# Tuning a minibinder against a bacterial amidase

A surface made largely of loops, charged groups and exposed backbone poses an awkward chemical problem. Polar atoms give up water when a binder covers them, so they need replacement partners at suitable distances and angles. The site considered here is such a surface, on an N-acetylmuramoyl-L-alanine amidase from Bacillota, a type of enzyme that cleaves bacterial cell wall. All structures and binding effects described here were computed, not measured.

Target sequence: MTKIVLDAGHGGTDSGAVGNGLREKDLTLNIVKKIGDMLKDYEGVEIIYTRTDDRFIELSERAAIANRAKADYFISVHINAGGGTGFESYIFNGNVSTKTVAYQNVIHAEIMKAIGGVRDRGKKRANYAVLRLTNMPAILTENLFIDNPRDAAKLKSDQFLQQIAYGHVQGIVKAFGLKKKGGQTTVQKNTVKDDITGHWAEKSIRKAMKAGIIKGKKDGTFAPNEPVTRAQLAIILDRLGLLK

Starting binder, 93 residues: MKLTEKLIKELEKDFKEVLDIPDKEKMMKKIDKIFEKFKKKYGKYYGDPDDWNFENSKENVSEAVERYFKGETDEEEFIKQLIFIFMRFIKGH

Predicted starting complex, target first:
Amino acid sequence: MTKIVLDAGHGGTDSGAVGNGLREKDLTLNIVKKIGDMLKDYEGVEIIYTRTDDRFIELSERAAIANRAKADYFISVHINAGGGTGFESYIFNGNVSTKTVAYQNVIHAEIMKAIGGVRDRGKKRANYAVLRLTNMPAILTENLFIDNPRDAAKLKSDQFLQQIAYGHVQGIVKAFGLKKKGGQTTVQKNTVKDDITGHWAEKSIRKAMKAGIIKGKKDGTFAPNEPVTRAQLAIILDRLGLLK
Amino acid sequence: MKLTEKLIKELEKDFKEVLDIPDKEKMMKKIDKIFEKFKKKYGKYYGDPDDWNFENSKENVSEAVERYFKGETDEEEFIKQLIFIFMRFIKGH
Repeated sequence: MTKIVLDAGHGGTDSGAVGNGLREKDLTLNIVKKIGDMLKDYEGVEIIYTRTDDRFIELSERAAIANRAKADYFISVHINAGGGTGFESYIFNGNVSTKTVAYQNVIHAEIMKAIGGVRDRGKKRANYAVLRLTNMPAILTENLFIDNPRDAAKLKSDQFLQQIAYGHVQGIVKAFGLKKKGGQTTVQKNTVKDDITGHWAEKSIRKAMKAGIIKGKKDGTFAPNEPVTRAQLAIILDRLGLLK
Repeated sequence: MKLTEKLIKELEKDFKEVLDIPDKEKMMKKIDKIFEKFKKKYGKYYGDPDDWNFENSKENVSEAVERYFKGETDEEEFIKQLIFIFMRFIKGH
């Protein structure tokens, strides 16, 4: 049984950073709950939260919760402030286990992969209380800047918060070798739904169809490898709003 | 006036004093002195001094100063960024 402590930064009387109509304490709790919910789909993992509501928890108590539980991993989720942009992560700046370094590498990479299109500020070290006082591998993530308008626009998107959470989950799954419940981690490839399933451009094609930019053929196929005619290109440009 | 509101008001006043410093290195040193002054005066009310990470705050301050000198932020925005950096620093993690 892998025990993971999820620590939503700040809470209660400590709002954390506030900017662009957002409060750090709300964002961190949202992300942590999404991580925990996604991990319910995996076998052999127990989730412990430092908080599940809007209340203040001392830094030493956050670490103590993990230490008393004898957790295998401690993850603190934060949102940055001070005008920068992008994602960064921290481990303790003193002596750490090789597992601590390896887990940071995997989690940082999976988060960057999941959220894409943001600056990678790097993997760093700090003497943060929750990293220093925990007796197991620990990481603290800073998930964009609440006071940066472009970062804040992303943080207002529930879909983007899901991607942040998903990146954390993928990192945890890889770090601990977790398997999905029911043993159905093997994708039954080629449960074919249409002629786009499995195509290298599948994701882009589905987006274009949903947006109404490209439509399927009358016979119900899309025919992803057929050439576009000049007439079809003109219609696509018109649908994009590029013609007067 | 609540403790945090008093702190922020005093920080704003002191950080405004750096705006007239034309040299980045001298501005950075003044900001460092302001950080130390307010840590000494207010730190005991916010957390354990051993939890405070000066080195990461210096990186964030340097980035904010660079943005200001490049004209990417105005005076009001720059001061707000310095306050955000200090409040993260003194509250700990």

Each step was compared with the baseline, the best design up to that point.

## Step 1: W52Q

The substitution W52Q was predicted to improve binding. The binder's Trp52, in a loop, had made no persistent contact with the target, whereas Gln52 rested against target Asn93. Nearby, binder Asp50 gained a hydrogen bond to that asparagine and binder Asn53 gained one to the backbone of target Asn127, although binder Asp51 lost its salt bridge to target Arg132.

A smaller, polar side chain may have let the loop settle against this polar patch. W52Q was carried forward.

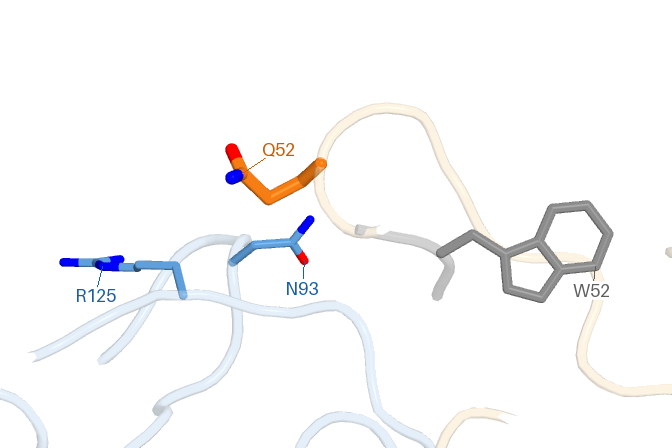
W52Q near target Asn93 and Arg125, with the old binder laid onto the new pose, the old side chain gray, the new one orange and target residues blue. Each close-up shows one of several predicted models, with close polar atoms joined by dashes; the text follows the consensus of the predictions, so the two can differ.

## Step 2: R67F, F69L and G92D

Predicted affinity decreased with R67F, F69L and G92D. Arg67, on the binder's third helix, had hydrogen-bonded to the backbone of target Gly82 and Gly83. Phenylalanine still touched Gly83 but could not donate such bonds. Binder position 69 had no lasting contact in either form.

The new Asp92 formed a salt bridge with target Arg132, but its neighbor His93 lost contact with target His78, Leu140 and Glu142. Either set of losses could have outweighed the new ion pair.

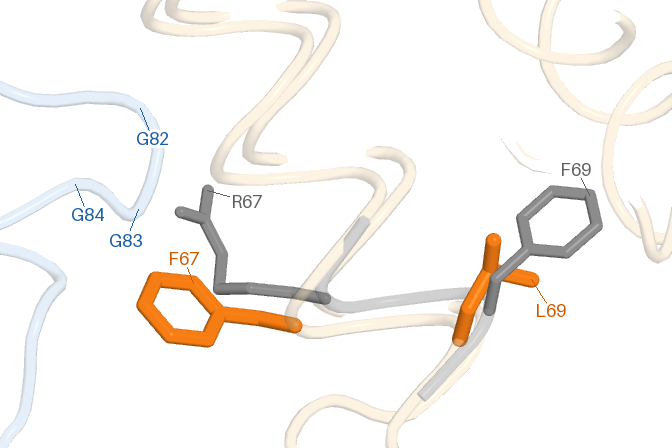
R67F and F69L, shown with target Gly82, Gly83 and Gly84.

## Step 3: K26E, N53R and F84L

Together, K26E, N53R and F84L left predicted binding essentially unchanged. Position 26, on the binder's second helix, made no regular target contact with either charge. Binder Arg53 kept the hydrogen bond to the target's Asn127 backbone, and now lay against target Tyr128. On the fourth helix, Leu84 only grazed target Ala81, Gly82 and Asp147, where phenylalanine had sat against Ala81. The baseline was retained.

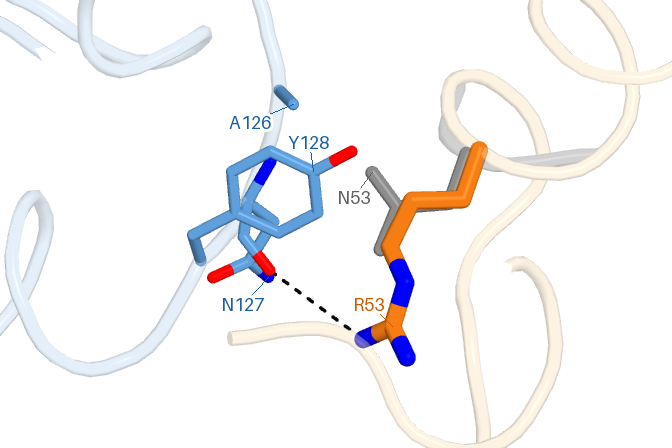
N53R beside target Ala126, Asn127 and Tyr128.

## Step 4: N53Y, E63D and H93S

Combining N53Y, E63D and H93S was predicted to impair binding severely. The binder's terminal His93 had nestled among target His78, Tyr128 and Leu140, hydrogen-bonded to Glu142, and paired its backbone with those of Ala129 and Val130. Serine kept only a faint contact with Tyr128.

Binder Tyr53 broadened its contact with target residues 126 to 128, and binder Asp63 retained salt bridges to target Arg119 and Arg121. Losing the histidine was therefore the likeliest cause, though it was not isolated.

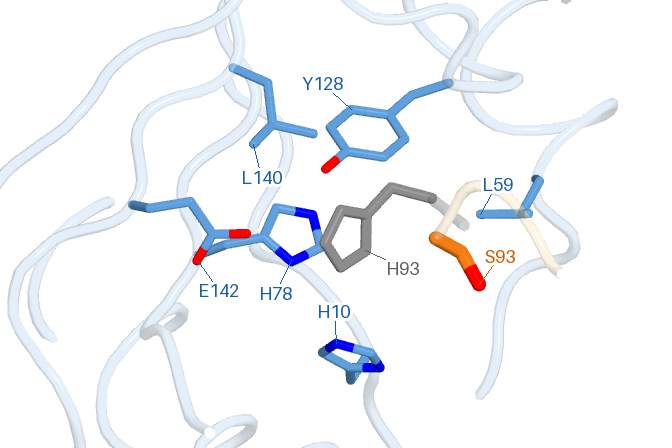
H93S among target His10, Leu59, His78, Tyr128, Leu140 and Glu142.

## Step 5: R88K

By the model, R88K made the design less likely to bind. From the binder's fourth helix, Arg88 had formed salt bridges with target Glu24 and Glu142, hydrogen-bonded to Asn80 and touched Ala81. Lysine kept only the Glu142 bridge.

Positive charge alone was apparently insufficient. Arginine's flat guanidinium group can donate hydrogen bonds to several partners across a wider span than lysine's single amino group.

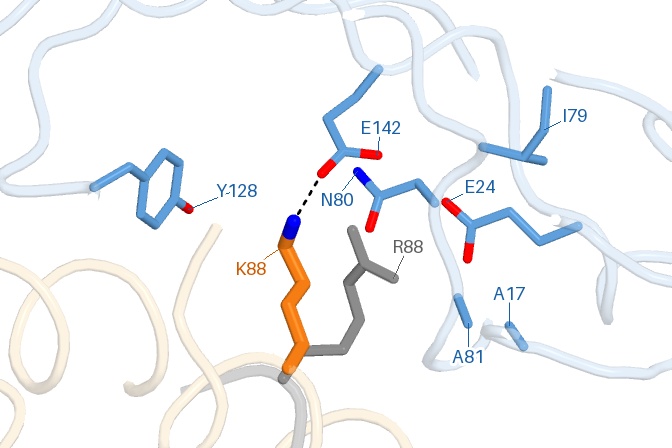
R88K with target Ala17, Glu24, Ile79, Asn80, Ala81, Tyr128 and Glu142.

## Step 6: Q81T

Q81T caused a large drop in predicted affinity. Gln81, also on the binder's fourth helix, had lain across target Gly82 and Gly83, but threonine reached only Gly82. Binder Arg67 also lost its hydrogen bond to the Gly82 backbone, while binder His93 gained one to target His78.

Glycines leave their backbone open to close approach, and a short, branched side chain probably covered it less well.

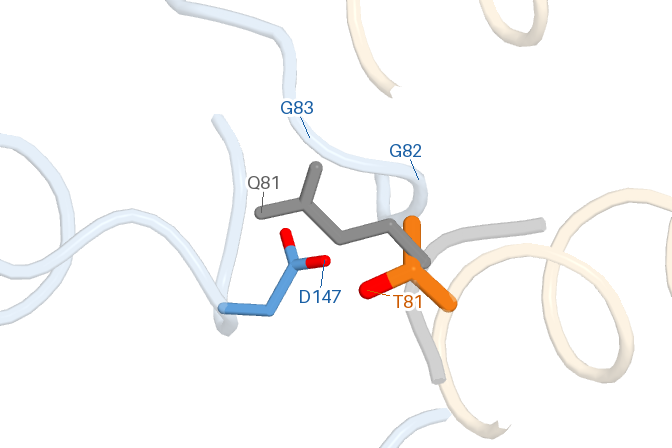
Q81T near target Gly82, Gly83 and Asp147.

## Step 7: N60I, E63D and F84L

The trio N60I, E63D and F84L was predicted to boost binding. On the binder's third helix, Ile60 exchanged a hydrogen bond to target Arg121 for glancing contacts with it and with target Asn80, Ala81, Gly82 and Glu88. Binder Asp63 kept the Arg121 salt bridge but not the one to Arg119. Binder Leu84 rested on target Asp147 rather than Ala81.

The binder also shifted. Its Asp48 formed a salt bridge with target Arg132, and its Asp51 met Tyr128 and hydrogen-bonded to the Ala129 backbone, while its contacts with target Asn93 disappeared. The new seating may explain the gain, but no single substitution could be credited. All three joined W52Q in the baseline.

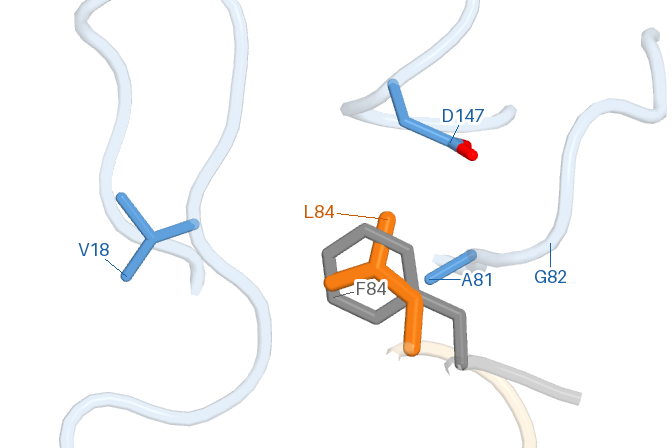
F84L with target Val18, Ala81, Gly82 and Asp147.

## Step 8: E59P, Q81N and K91I

With E59P, Q81N and K91I, the design became far less likely to bind, by the model. Proline removed binder Glu59's salt bridge to target Lys124 and may have strained the third helix. Binder Asn81, one methylene shorter than glutamine, missed target Gly83, as threonine had.

Isoleucine could replace neither binder Lys91's salt bridge to target Asp14 nor its hydrogen bond to the Gly16 backbone. The pose moved as well, undoing the binder's recent Asp48 and Asp51 contacts, so several causes were plausible.

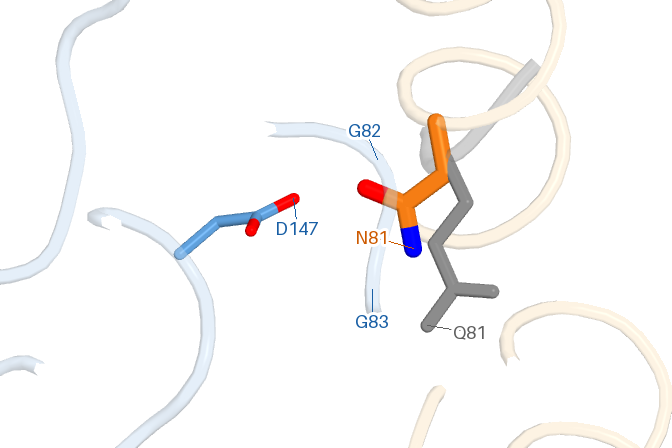
Q81N beside target Gly82, Gly83 and Asp147.

## Step 9: D51P, R67Y and Q81A

Predicted affinity fell sharply with D51P, R67Y and Q81A. In the binder, Pro51 lost the aspartate's hold on target Tyr128 and Ala129, Tyr67 touched target Gly83 without bonding to Gly82, and Ala81 reached only Gly82.

Two side chains covering the same glycine loop had thus changed at once. The outcome again fitted a need for length at binder position 81, without separating it from the other losses.

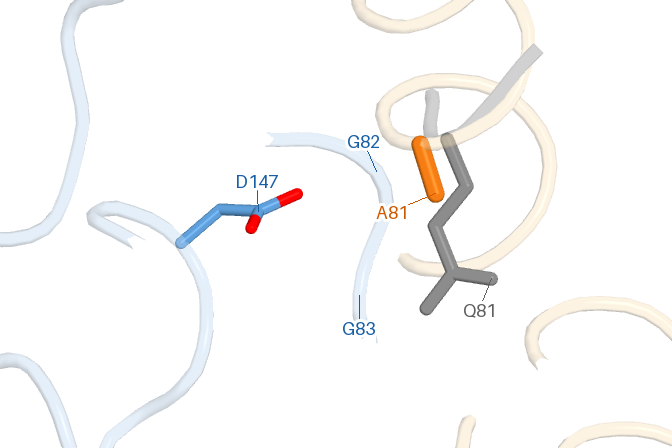
Q81A with target Gly82, Gly83 and Asp147.

## Step 10: I60V, L84V and K91W

I60V, L84V and K91W were predicted to diminish binding. Both binder valines found contacts, Val60 with target Gly82 and Phe145, and Val84 with target Ala81 in place of Asp147. Binder Trp91, however, made no sustained contact, forfeiting lysine's links to target Asp14 and Gly16.

The binder shifted and lost its Asp48 and Asp51 interactions. New packing, and new salt bridges to target Arg119 and Arg121, apparently did not compensate.

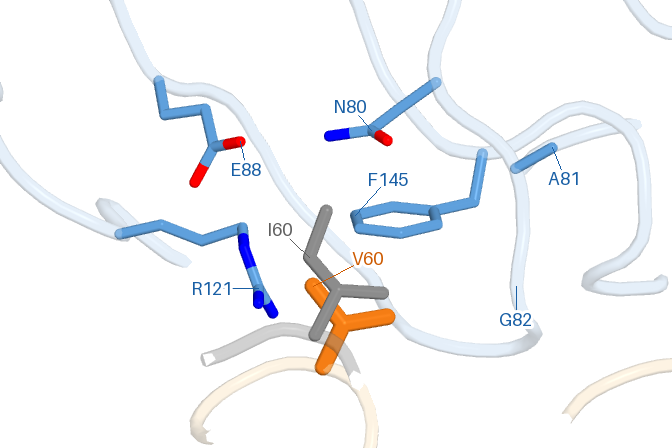
I60V among target Asn80, Ala81, Gly82, Glu88, Arg121 and Phe145.

## Step 11: R88V

On its own, R88V was predicted to impair binding greatly. In this baseline, binder Arg88 had hydrogen-bonded to target Asn80 and Tyr128 and paired with Glu142. Valine merely touched target Ala17, and the binder's Asp48 and Asp51 contacts were also lost.

Lysine had preserved part of arginine's polar network in step 5, whereas valine preserved none, which may explain the heavier penalty.

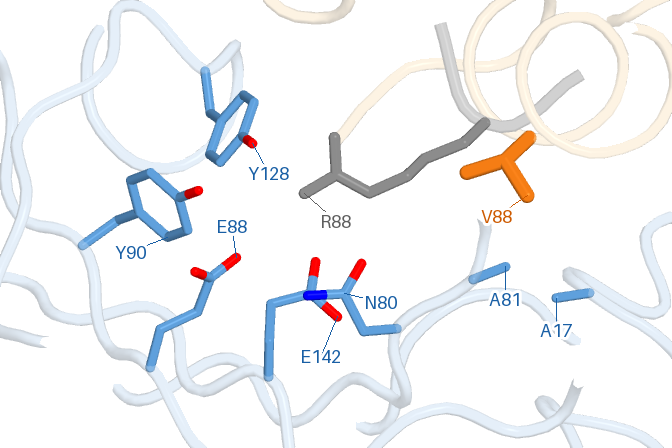
R88V with target Ala17, Asn80, Ala81, Glu88, Tyr90, Tyr128 and Glu142.

## Step 12: A64P, L84W and K91I

Predicted affinity decreased after A64P, L84W and K91I. Binder Pro64 touched target Gly83, where alanine had brushed Gly82, but proline lacks the amide hydrogen that normally supports a helix. Binder Trp84 lay on target Ala81 instead of Asp147, and binder Ile91 had no stable partner.

The pose again shifted away from the binder's Asp48 and Asp51 contacts. Losing the bridge to target Asp14 was a plausible contributor, as with the earlier replacements of binder Lys91.

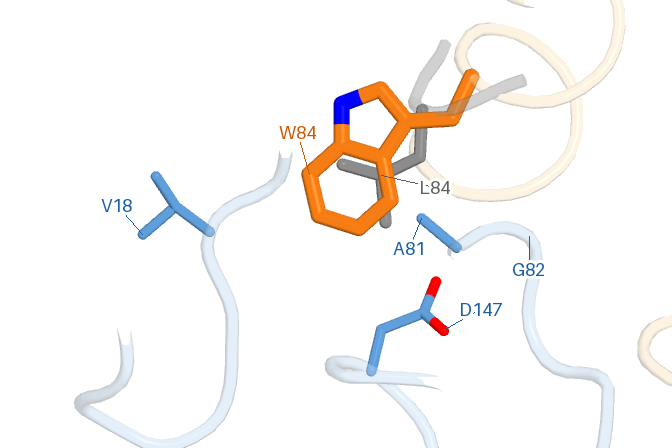
L84W near target Val18, Ala81, Gly82 and Asp147.

## Step 13: H93Y

The single substitution H93Y was predicted to diminish binding substantially. The binder's new tyrosine still touched target His78, Tyr128 and Leu140 and hydrogen-bonded to Glu142 and the Ala129 backbone, but the backbone bond to Val130 was gone. Binder Asn56, Arg88 and Lys91 also lost hydrogen bonds, to target Asn127, Tyr128 and Gly16 respectively.

The larger ring may have disturbed the surrounding fit, although the contacts only partly explained so large an effect.

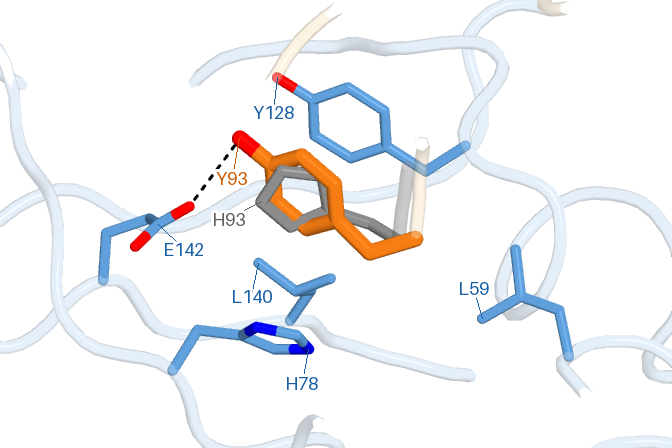
H93Y among target Leu59, His78, Tyr128, Leu140 and Glu142.

## Step 14: D51Y

D51Y had little effect on predicted affinity. Binder Tyr51 gave up aspartate's contact with target Tyr128 and its bond to the Ala129 backbone, settling instead against target Leu59, Ala129 and Leu133. Binder Asp48 lost its bridge to target Arg132.

Hydrophobic packing seemed to offset the polar losses, suggesting that this loop had more than one workable arrangement. The baseline stayed as it was.

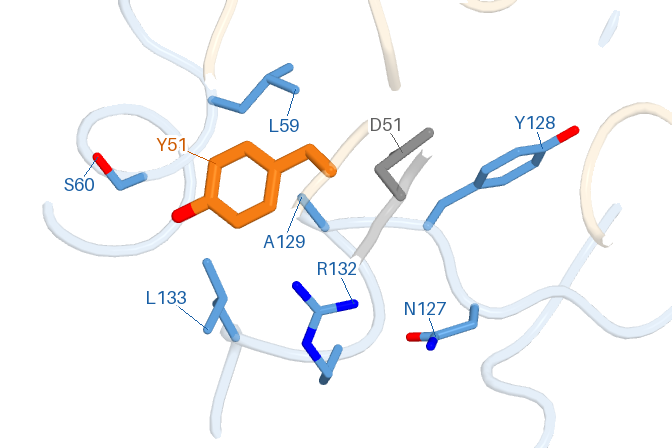
D51Y with target Leu59, Ser60, Asn127, Tyr128, Ala129, Arg132 and Leu133.

## Step 15: D50G, R88E and H93F

By the model, D50G, R88E and H93F made binding much less likely. Binder Asp50 had only skimmed the target, so glycine removed little direct contact. Binder Glu88, however, placed negative charge near target Glu24 and Glu142, turning attraction into probable repulsion.

Binder Phe93 kept histidine's packing and backbone bonds but could not hydrogen-bond to Glu142, so that carboxylate lost both partners. The binder's Asp48 and Asp51 contacts also lapsed.

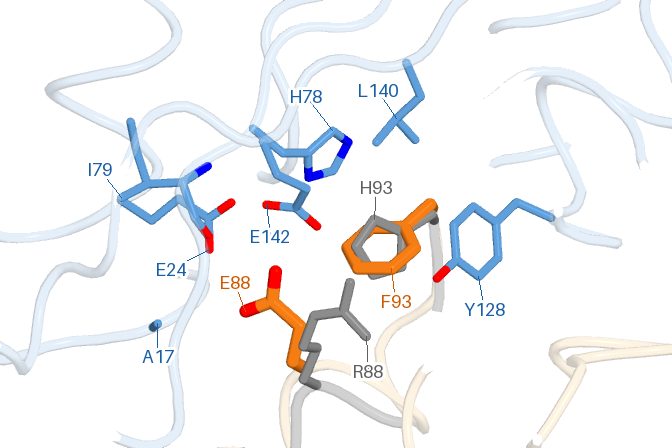
H93F and R88E with target Ala17, Glu24, His78, Ile79, Tyr128, Leu140 and Glu142.

## The resulting design

The best design came from step 7 and carried W52Q, N60I, E63D and F84L. It was predicted to bind far better than the starting binder, with a confidently modelled interface.

Final sequence: MKLTEKLIKELEKDFKEVLDIPDKEKMMKKIDKIFEKFKKKYGKYYGDPDDQNFENSKEIVSDAVERYFKGETDEEEFIKQLILIFMRFIKGH

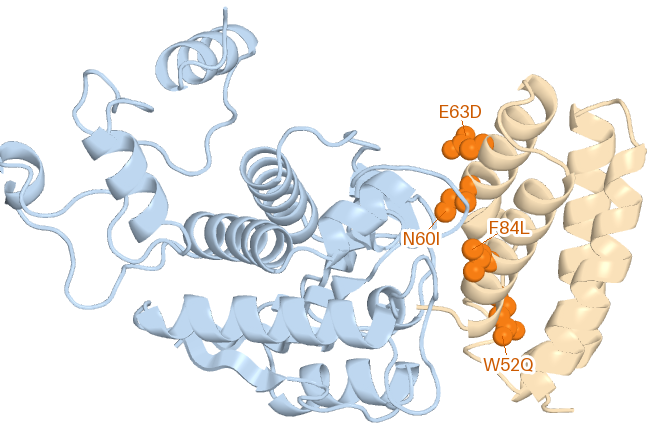
The final complex, with the target pale blue, the binder pale orange and side chains that differ from the start as orange spheres.

## What this target wants from a binder

The predictions favored three binder residues most clearly, each supported by a single substitution. Arg88 engaged target Glu142 and nearby polar groups, His93 fitted among target His78, Tyr128 and Leu140 while bonding to Glu142, and Gln81 spanned target Gly82 and Gly83. Even lysine, tyrosine and threonine, respectively, fell short.

Evidence from combined substitutions also favored binder Lys91 opposite target Asp14, a hydrogen-bond donor at binder position 67 for the glycine loop, and acids at binder positions 59 and 63 facing target Lys124 and Arg121. Ile60, Asp63 and Leu84 were favored as a set. The binder's loop was more adaptable, preferring glutamine to tryptophan at 52 and accepting aspartate or tyrosine at 51.

The predictions argued against shortening binder residue 81, removing or reversing the charge at 88, and changing the ring at 93. More tentatively, they disfavored hydrophobic residues at 91 and prolines in the third helix.